# Design review: a minibinder against ribosomal-protein-alanine N-acetyltransferase

The target was ribosomal-protein-alanine N-acetyltransferase from Actinomycetes.

Target sequence: MRIRPYAPGDLDALYDICLRTGDNGRDASNRFADPRLLGEVYAAPYAAHDPGLVSVLVTDDERVVGYVIGCRDTLAFEDWCEREWWPELRARHLLPDPADESPDAGLVRQIHDRSVEVRPWLVDPASHPAHLHIDLLPEAQGGGWGRRLVERLVDQLVALDVPGLHLGVGSENTGAIAFYERLGLAPLDGPDDALILGRYLPVRDGVGSTEGRAG

Starting binder sequence: MRLKDADLDDEEELEEVRRRVLRFLRRKAERTGDERYAAFLRRQEGELAEMSPQQFRHFVKDNKALLAKMLD

Structure prediction before any mutation:
Amino acid sequence: MRIRPYAPGDLDALYDICLRTGDNGRDASNRFADPRLLGEVYAAPYAAHDPGLVSVLVTDDERVVGYVIGCRDTLAFEDWCEREWWPELRARHLLPDPADESPDAGLVRQIHDRSVEVRPWLVDPASHPAHLHIDLLPEAQGGGWGRRLVERLVDQLVALDVPGLHLGVGSENTGAIAFYERLGLAPLDGPDDALILGRYLPVRDGVGSTEGRAG
Amino acid sequence: MRLKDADLDDEEELEEVRRRVLRFLRRKAERTGDERYAAFLRRQEGELAEMSPQQFRHFVKDNKALLAKMLD
């Protein structure tokens, strides 16, 4: 396996992997009637907004089996989505019957209410402006590839002088929480039952960065 | 009233939850020195204020864990 930059030909793989990992890391394909709906909310906007912050994990035969996606400025990303991403989706996906409790109906309601995004209420954009998502198919897990994907994105954000990043996790997803804590993320929303993890990033001031200095 | 204890099918309790969320956003927008963040929070407040009770109920159900953490 190897990590490489995202290319436009990888977009279908982003949709597929997002769906196949969309039930707290498990395959959500049997839960959704529309197989692209999860990806429209949680993956594709990032590739459209800043494809340079997308990296893919590929097998030796060039099959995409994982990705990391992110943005450098969450508030700017949300404003961009409101102008450039959500309007077309709202036109294609009418509000469902109020009694419809399907997972599809839930996502369609989120698309219509997406102008309201709760995570940024807990996260100071001055300290942790960036955020990320990472998804790996089961065959790609356990080999340290998730760490390498996140480290690649972190290096990119550091090079852009981004001061911090955050992400959301499910409180029941103890494996993901442990994984992120080993990467130096800590709870931003309190010491127990973390739902938001974040870390500060090293400041880069040209060639005098910490990589060129002792200690 | 704590959010975790609210009966979201009771319209009076749901509107009390709305008032608490709007107050949280207003106070946070007033306390931040970042004008871009304040403007974002004020937009969020306006969107939530305009939701129907049914839209707001779905919003709370979808975000209950985060909202409880902020408000409780």

All structures and changes in binding described here were computed, and none was measured.

## The surface around target W121 and L75

The first design made K28L in helix 1 of the binder. Against the parent, meaning the best design at that point, it was predicted to bind about the same. The lysine had hydrogen-bonded to the backbone of target W121, whereas the leucine rested against that residue. A nonpolar contact may have made up for the lost polar one. The parent kept K28.

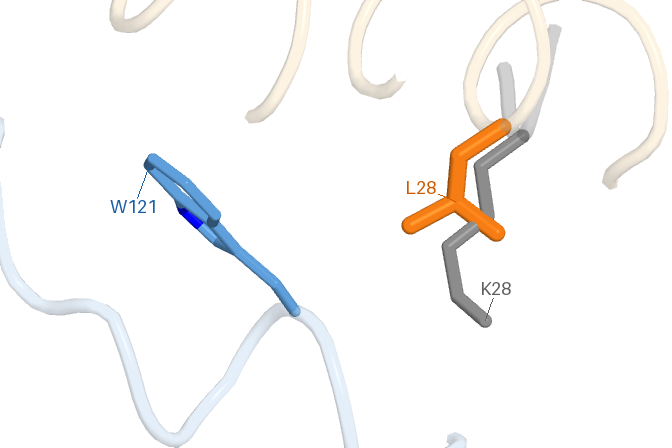
K28L beside target W121, with the old side chain in gray, the new one in orange and the target in blue. Only one of the repeated predictions is pictured each time, with dashes for its possible hydrogen bonds; some don't hold up in repeat predictions, and the text doesn't count them.

Next came F40R in helix 2, which according to the prediction bound much as the parent did. The phenylalanine had lain against target L75 and P120. The arginine gave up P120 but stayed on L75, hydrogen-bonded to its backbone and formed salt bridges with target E78 and D79. Elsewhere, binder Q44 lost its bond to the backbone of target E117, and binder M51 left target D113. Gains and losses seemed to cancel, and F40 stayed.

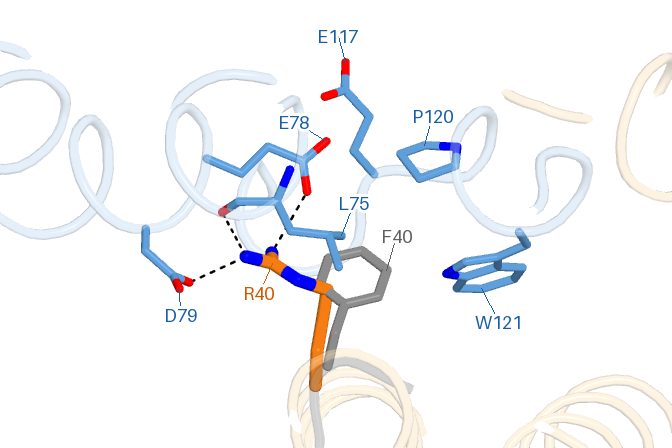
F40R with target L75, E78, D79 and P120.

For Q44H, also in helix 2, the result was improved predicted binding. The glutamine had hydrogen-bonded to target W121 and the backbone of S115 and E117, while touching V116 and W121. The histidine kept the S115 bond and sat against S115 and W121, although binder F24 eased off target W121 and binder E47 off target V116. A flat ring that can also hydrogen-bond may suit a site bordered by both tryptophan and exposed backbone. This design became the parent.

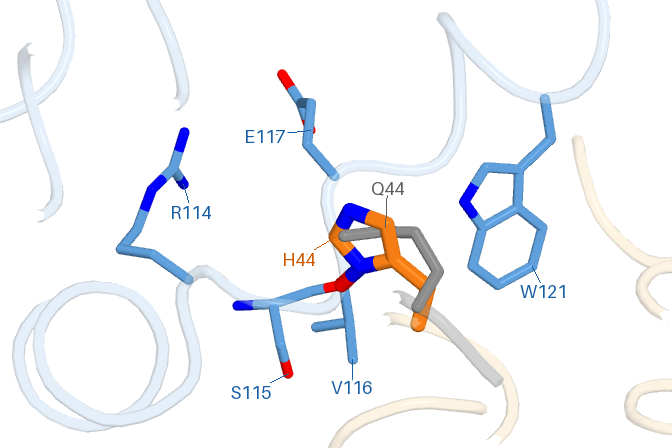
Q44H among target S115, V116, E117 and W121.

V21A shortened a side chain in helix 1, and the variant was predicted to bind far more weakly than the parent. The valine had been in contact with target W121. The variant could not be placed reliably on the target, so its contacts were unknown. Removing the valine's branches may have opened a gap beside the tryptophan or loosened the binder's own core. V21 was retained.

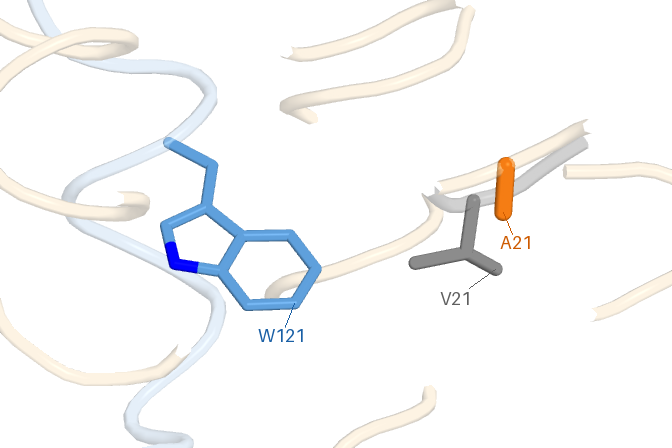
V21A near target W121, with the variant superimposed on the parent's pose.

## The contact with target P98 and R109

H58Q, in helix 3, bound worse than the parent in the prediction. The histidine had hydrogen-bonded to the backbone of target P98 and leaned on R109, while the glutamine made no lasting contact with the target. Binder F40 picked up target W121, but binder M51 lost target D113. Glutamine can hydrogen-bond too, so the shape and rigidity of the ring probably mattered here. The mutation was dropped.

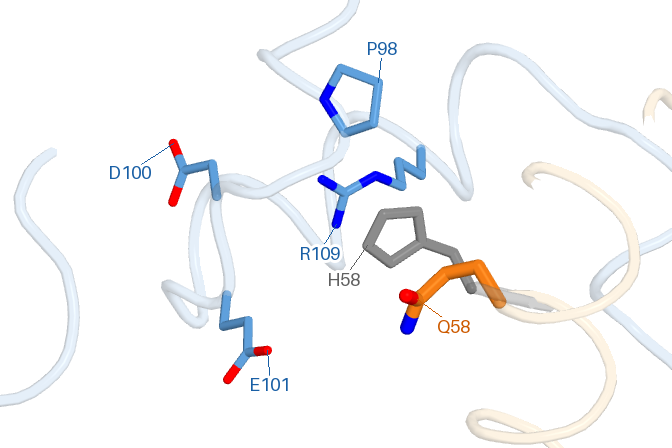
H58Q with target P98, D100, E101 and R109.

## Helices 1 and 2 along the target's W121 face

The verdict on L25F/Y37D/E47T was much poorer predicted binding. In the parent, binder L25 touched target W121, and binder E47 hydrogen-bonded to target S115. Binder Y37 lay across target L75, P120 and P125 and bonded to the backbone of P120 and W121. No trustworthy arrangement of the variant complex emerged. Replacing so well connected a tyrosine with a short acid was a plausible cause, but none of these mutations was tested alone. All were discarded.

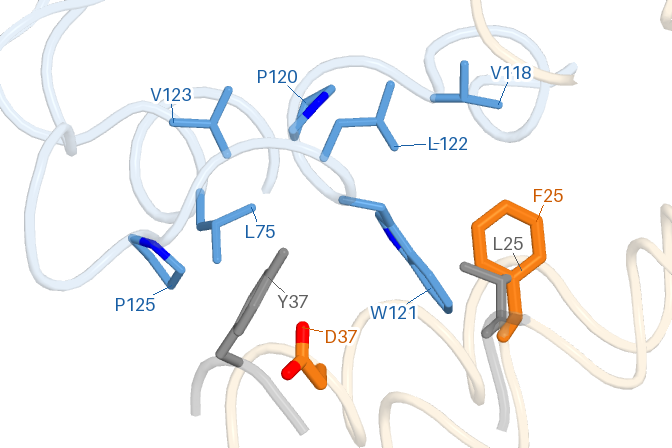
Y37D and L25F with target L75, P120, W121 and P125.

F24D/F40W/L66K changed a residue in each helix and, compared with the parent, was modelled as a weaker binder. Binder F24 had only grazed target W121, and the aspartate had no stable partner. The new tryptophan kept target L75 and P120 and added W121. The lysine at 66 kept target V118 and L195 but exchanged I196 for L122.

Binder H44 gained a backbone bond to target R114, while binder E47 came near the similarly charged target D113. The binder also lost the K28 bond to target W121, the R36 contact with target L75 and the R43 salt bridge to target D79. No single mutation could be blamed, and the parent stood.

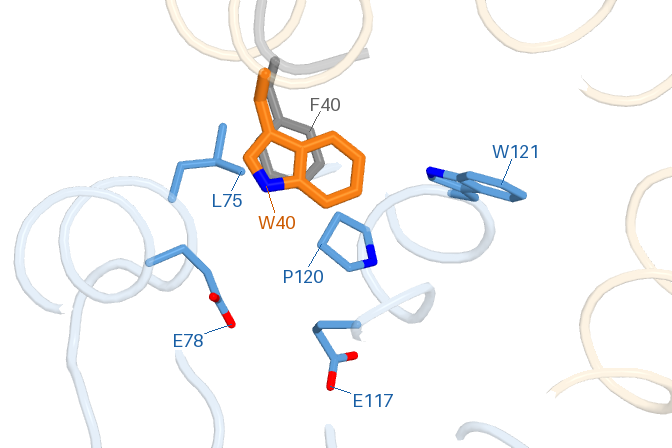
F40W with target L75, E78, P120 and W121.

H44V/E47K/Q54L, according to the prediction, bound worse than the parent. The valine still touched target S115 and W121 but lacked the histidine's bond to the S115 backbone. The lysine touched S115 without the glutamate's hydrogen bond, and the leucine met target P98 as the glutamine had. Binder F40 gained target W121, while binder M51 and M70 lost target D113 and V118, respectively. The missing hydrogen bonds at S115 offered a possible explanation, though the mutations were not separated. None was carried forward.

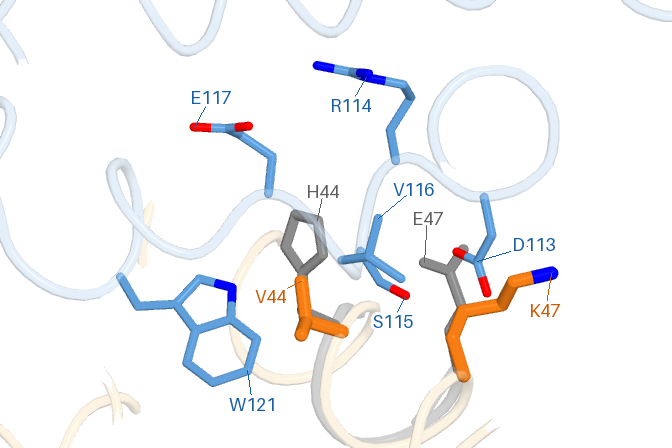
H44V and E47K beside target D113 to E117 and W121.

R36W, in helix 2, came out with far poorer predicted binding. The arginine had formed a salt bridge with target D73 and rested on L75. Tryptophan cannot supply that charge, and its rigid bulk may have been hard to accommodate. The variant had no dependable docked position against which to check either idea. R36 stayed.

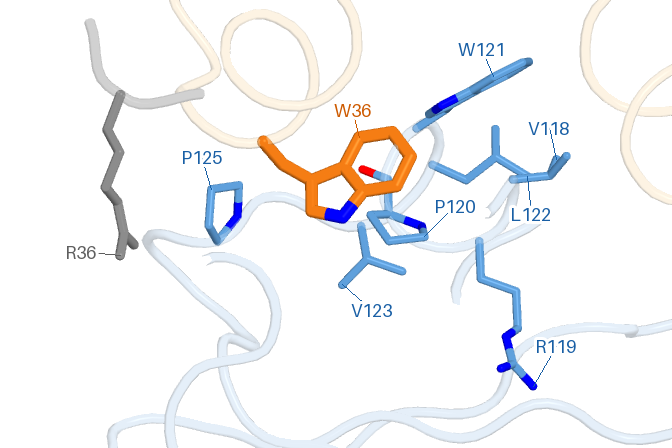
R36W superimposed on the parent's pose, with target V118 to V123 and P125.

Set against the parent, the F40E variant was predicted to bind far more weakly. The glutamate kept the phenylalanine's contact with target L75 but lost P120 and put a negative charge near target E78. The salt bridge from binder R43 to target D79 also disappeared. Since arginine had been tolerated here despite also losing P120, repulsion from the acidic patch was the likelier cause. The mutation was rejected.

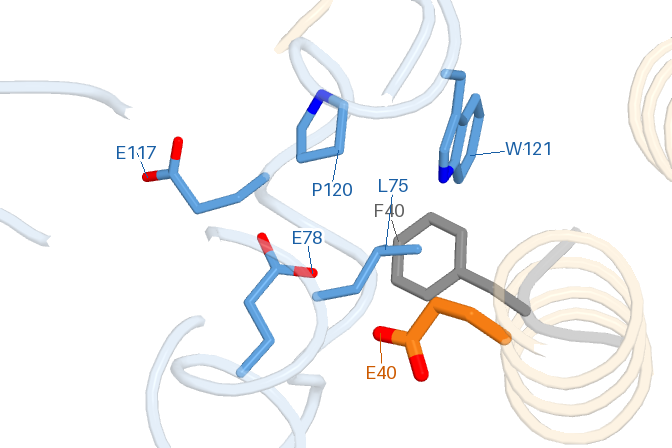
F40E with target L75, E78 and P120.

## The target's P98 loop and S115 backbone

H58D returned to helix 3, and the prediction had it binding worse than the parent. The aspartate lost the histidine's bond to the backbone of target P98 and only brushed R109, forming no salt bridge despite the opposite charge. Binder Q54 also left target P98, and binder E47 moved near the acidic target D113. Together with H58Q, this suggested that histidine spanned the site in a way these other polar side chains could not. H58 was kept.

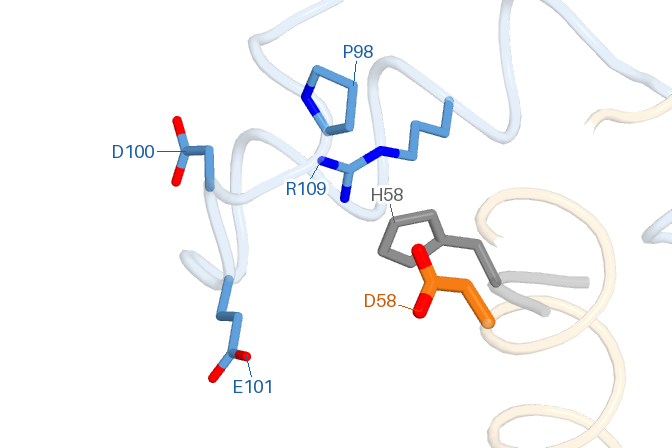
H58D with target P98, D100, E101 and R109.

The bottom line on H44L was a large loss of predicted binding. Leucine touched target S115 and W121, as histidine had, but could not hydrogen-bond to the S115 backbone. The binder also lost the K28 bond to target W121, the M51 contact with target D113 and the K69 salt bridge to target D189. Binder L67 gained target V118, and binder E47 approached the like charge of target D113. As with the earlier valine, nonpolar contact alone appeared insufficient at position 44, and the histidine remained.

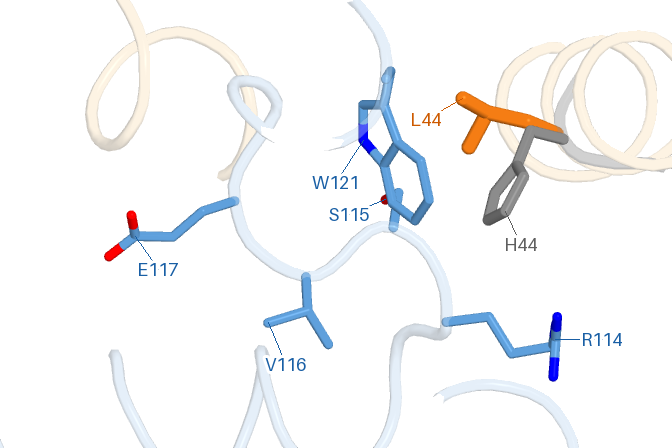
H44L beside target R114 to E117 and W121.

## Helix 3 and the target loops at either end

With K69A, computed binding was weaker than the parent's. The lysine had formed a salt bridge with target D189, lain against D189 and L195, and hydrogen-bonded to the backbone of D189, D192 and D193. The alanine scarcely reached D193. A long, positively charged side chain seemed well matched to this acidic loop, and K69 was retained.

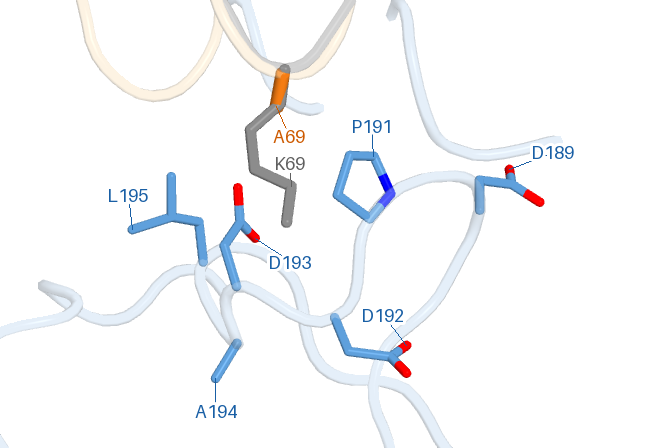
K69A with target D189, D192, D193 and L195.

Q55Y, near the start of helix 3, was predicted to bind the target better than the parent. The glutamine had made only glancing contact with target D113. The tyrosine settled against target L95, P98 and R109 and hydrogen-bonded to the backbone of P96. Binder H58 also gained a hydrogen bond to target R109, and binder L66 a contact with target R119. The ring probably covered surface that the glutamine had left unused. This became the parent, carrying Q44H/Q55Y.

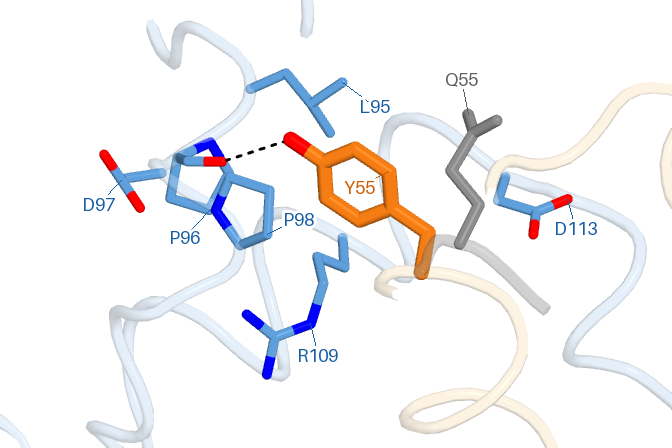
Q55Y with target L95, P96, P98, R109 and D113.

For L71I, at the far end of helix 3, the outcome was improved computed binding. Neither side chain made persistent contact with the target. Elsewhere, binder Y37 gained a backbone bond to target V123, binder F40 reached target W121, and binder H44 met target R114. Target W121 lost its hydrogen bond from binder H44 and its contacts with binder V21 and L67. These indirect shifts did not clearly explain the gain. L71I was carried forward.

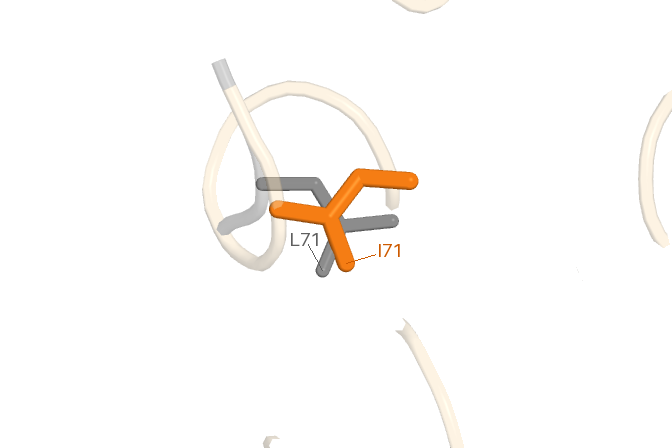
L71I on the binder, with no target residue near enough to be shown.

## Packing around target W121 and P98

L22V/F40Y/Q54A, compared with the parent, was predicted to bind more tightly. Position 22 had no steady hold on the target before or after. The tyrosine touched target L75, E78, P120 and W121, just as the phenylalanine had in this parent, and the alanine preserved the contact with target P98. Binder F24 regained its contact with target W121. The largely unchanged contacts did not reveal which mutation helped, and all three entered the parent together.

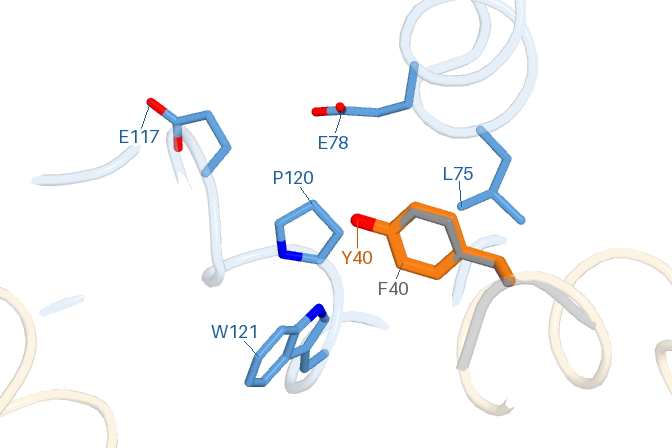
F40Y with target L75, E78, P120 and W121.

L41M, in helix 2, bound worse than the parent according to the prediction. Both side chains lay against target W121, but in the variant binder H44 lost target R114 and binder D62 lost its hydrogen bond to target Q110. The branched leucine may have held the surrounding interface in place better than the more flexible methionine. L41 stayed.

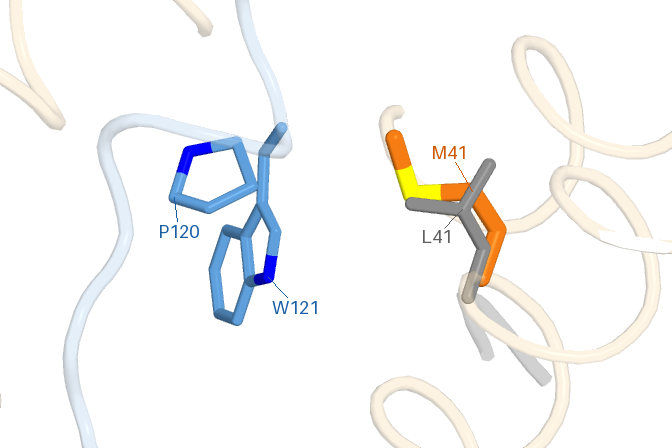
L41M beside target P120 and W121.

Y55F left predicted binding essentially unaffected. The phenylalanine kept the contacts with target L95, P98 and R109 but, lacking the hydroxyl, lost the bond to the backbone of P96. This suggested that the ring supplied most of the earlier benefit at position 55. The parent kept its tyrosine.

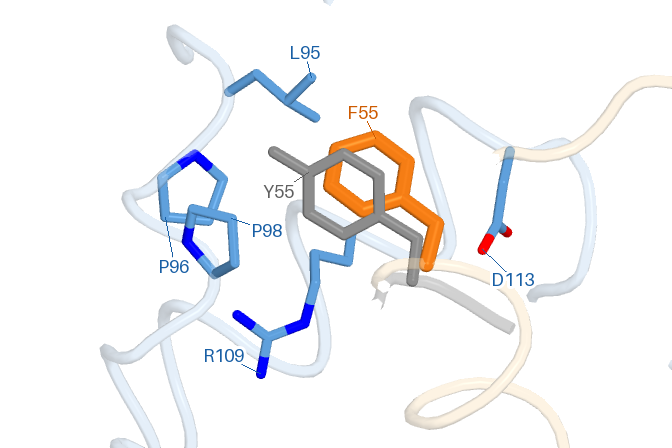
Y55F with target L95, P96, P98 and R109.

## The interface as a whole

The best design carried L22V/F40Y/Q44H/Q54A/Q55Y/L71I. It was predicted to bind far better than the starting design, and its interface was modelled with confidence.

Final binder sequence: MRLKDADLDDEEELEEVRRRVVRFLRRKAERTGDERYAAYLRRHEGELAEMSPAYFRHFVKDNKALLAKMID

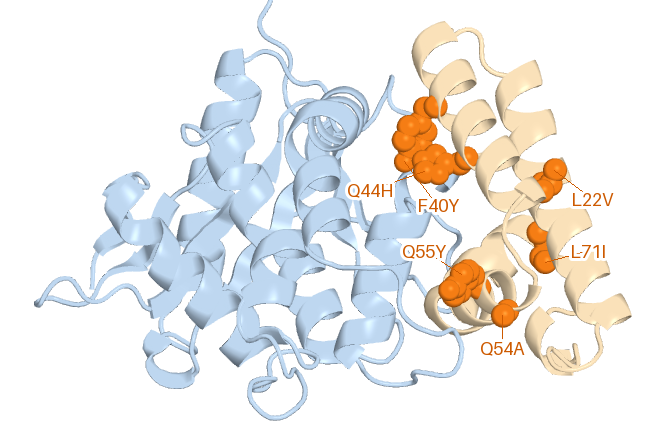
The final complex, with the target in pale blue, the binder in pale orange and the side chains that differ from the start as orange spheres.

The predictions favored a binder that surrounded target W121 with nonpolar side chains, here F24, L25, L41, L48, F59 and M70, with L66 extending the contact to target V118, L195 and I196. Beside that cluster they favored rings with polar groups: histidine at binder position 44, and Y37 reaching the target backbone, although Y37 was never changed alone. Position 40 accommodated phenylalanine, tyrosine or arginine.

At the edges, the predictions favored an aromatic ring at binder position 55 and histidine at 58, both facing target P98 and R109, along with positive side chains at 36 and 69 for target D73 and D189. They disfavored an acid at binder position 40, an aliphatic residue at 44, glutamine or aspartate at 58, tryptophan at 36 and alanine at 69. Even modest binder changes next to target W121, such as V21A and L41M, cost predicted binding.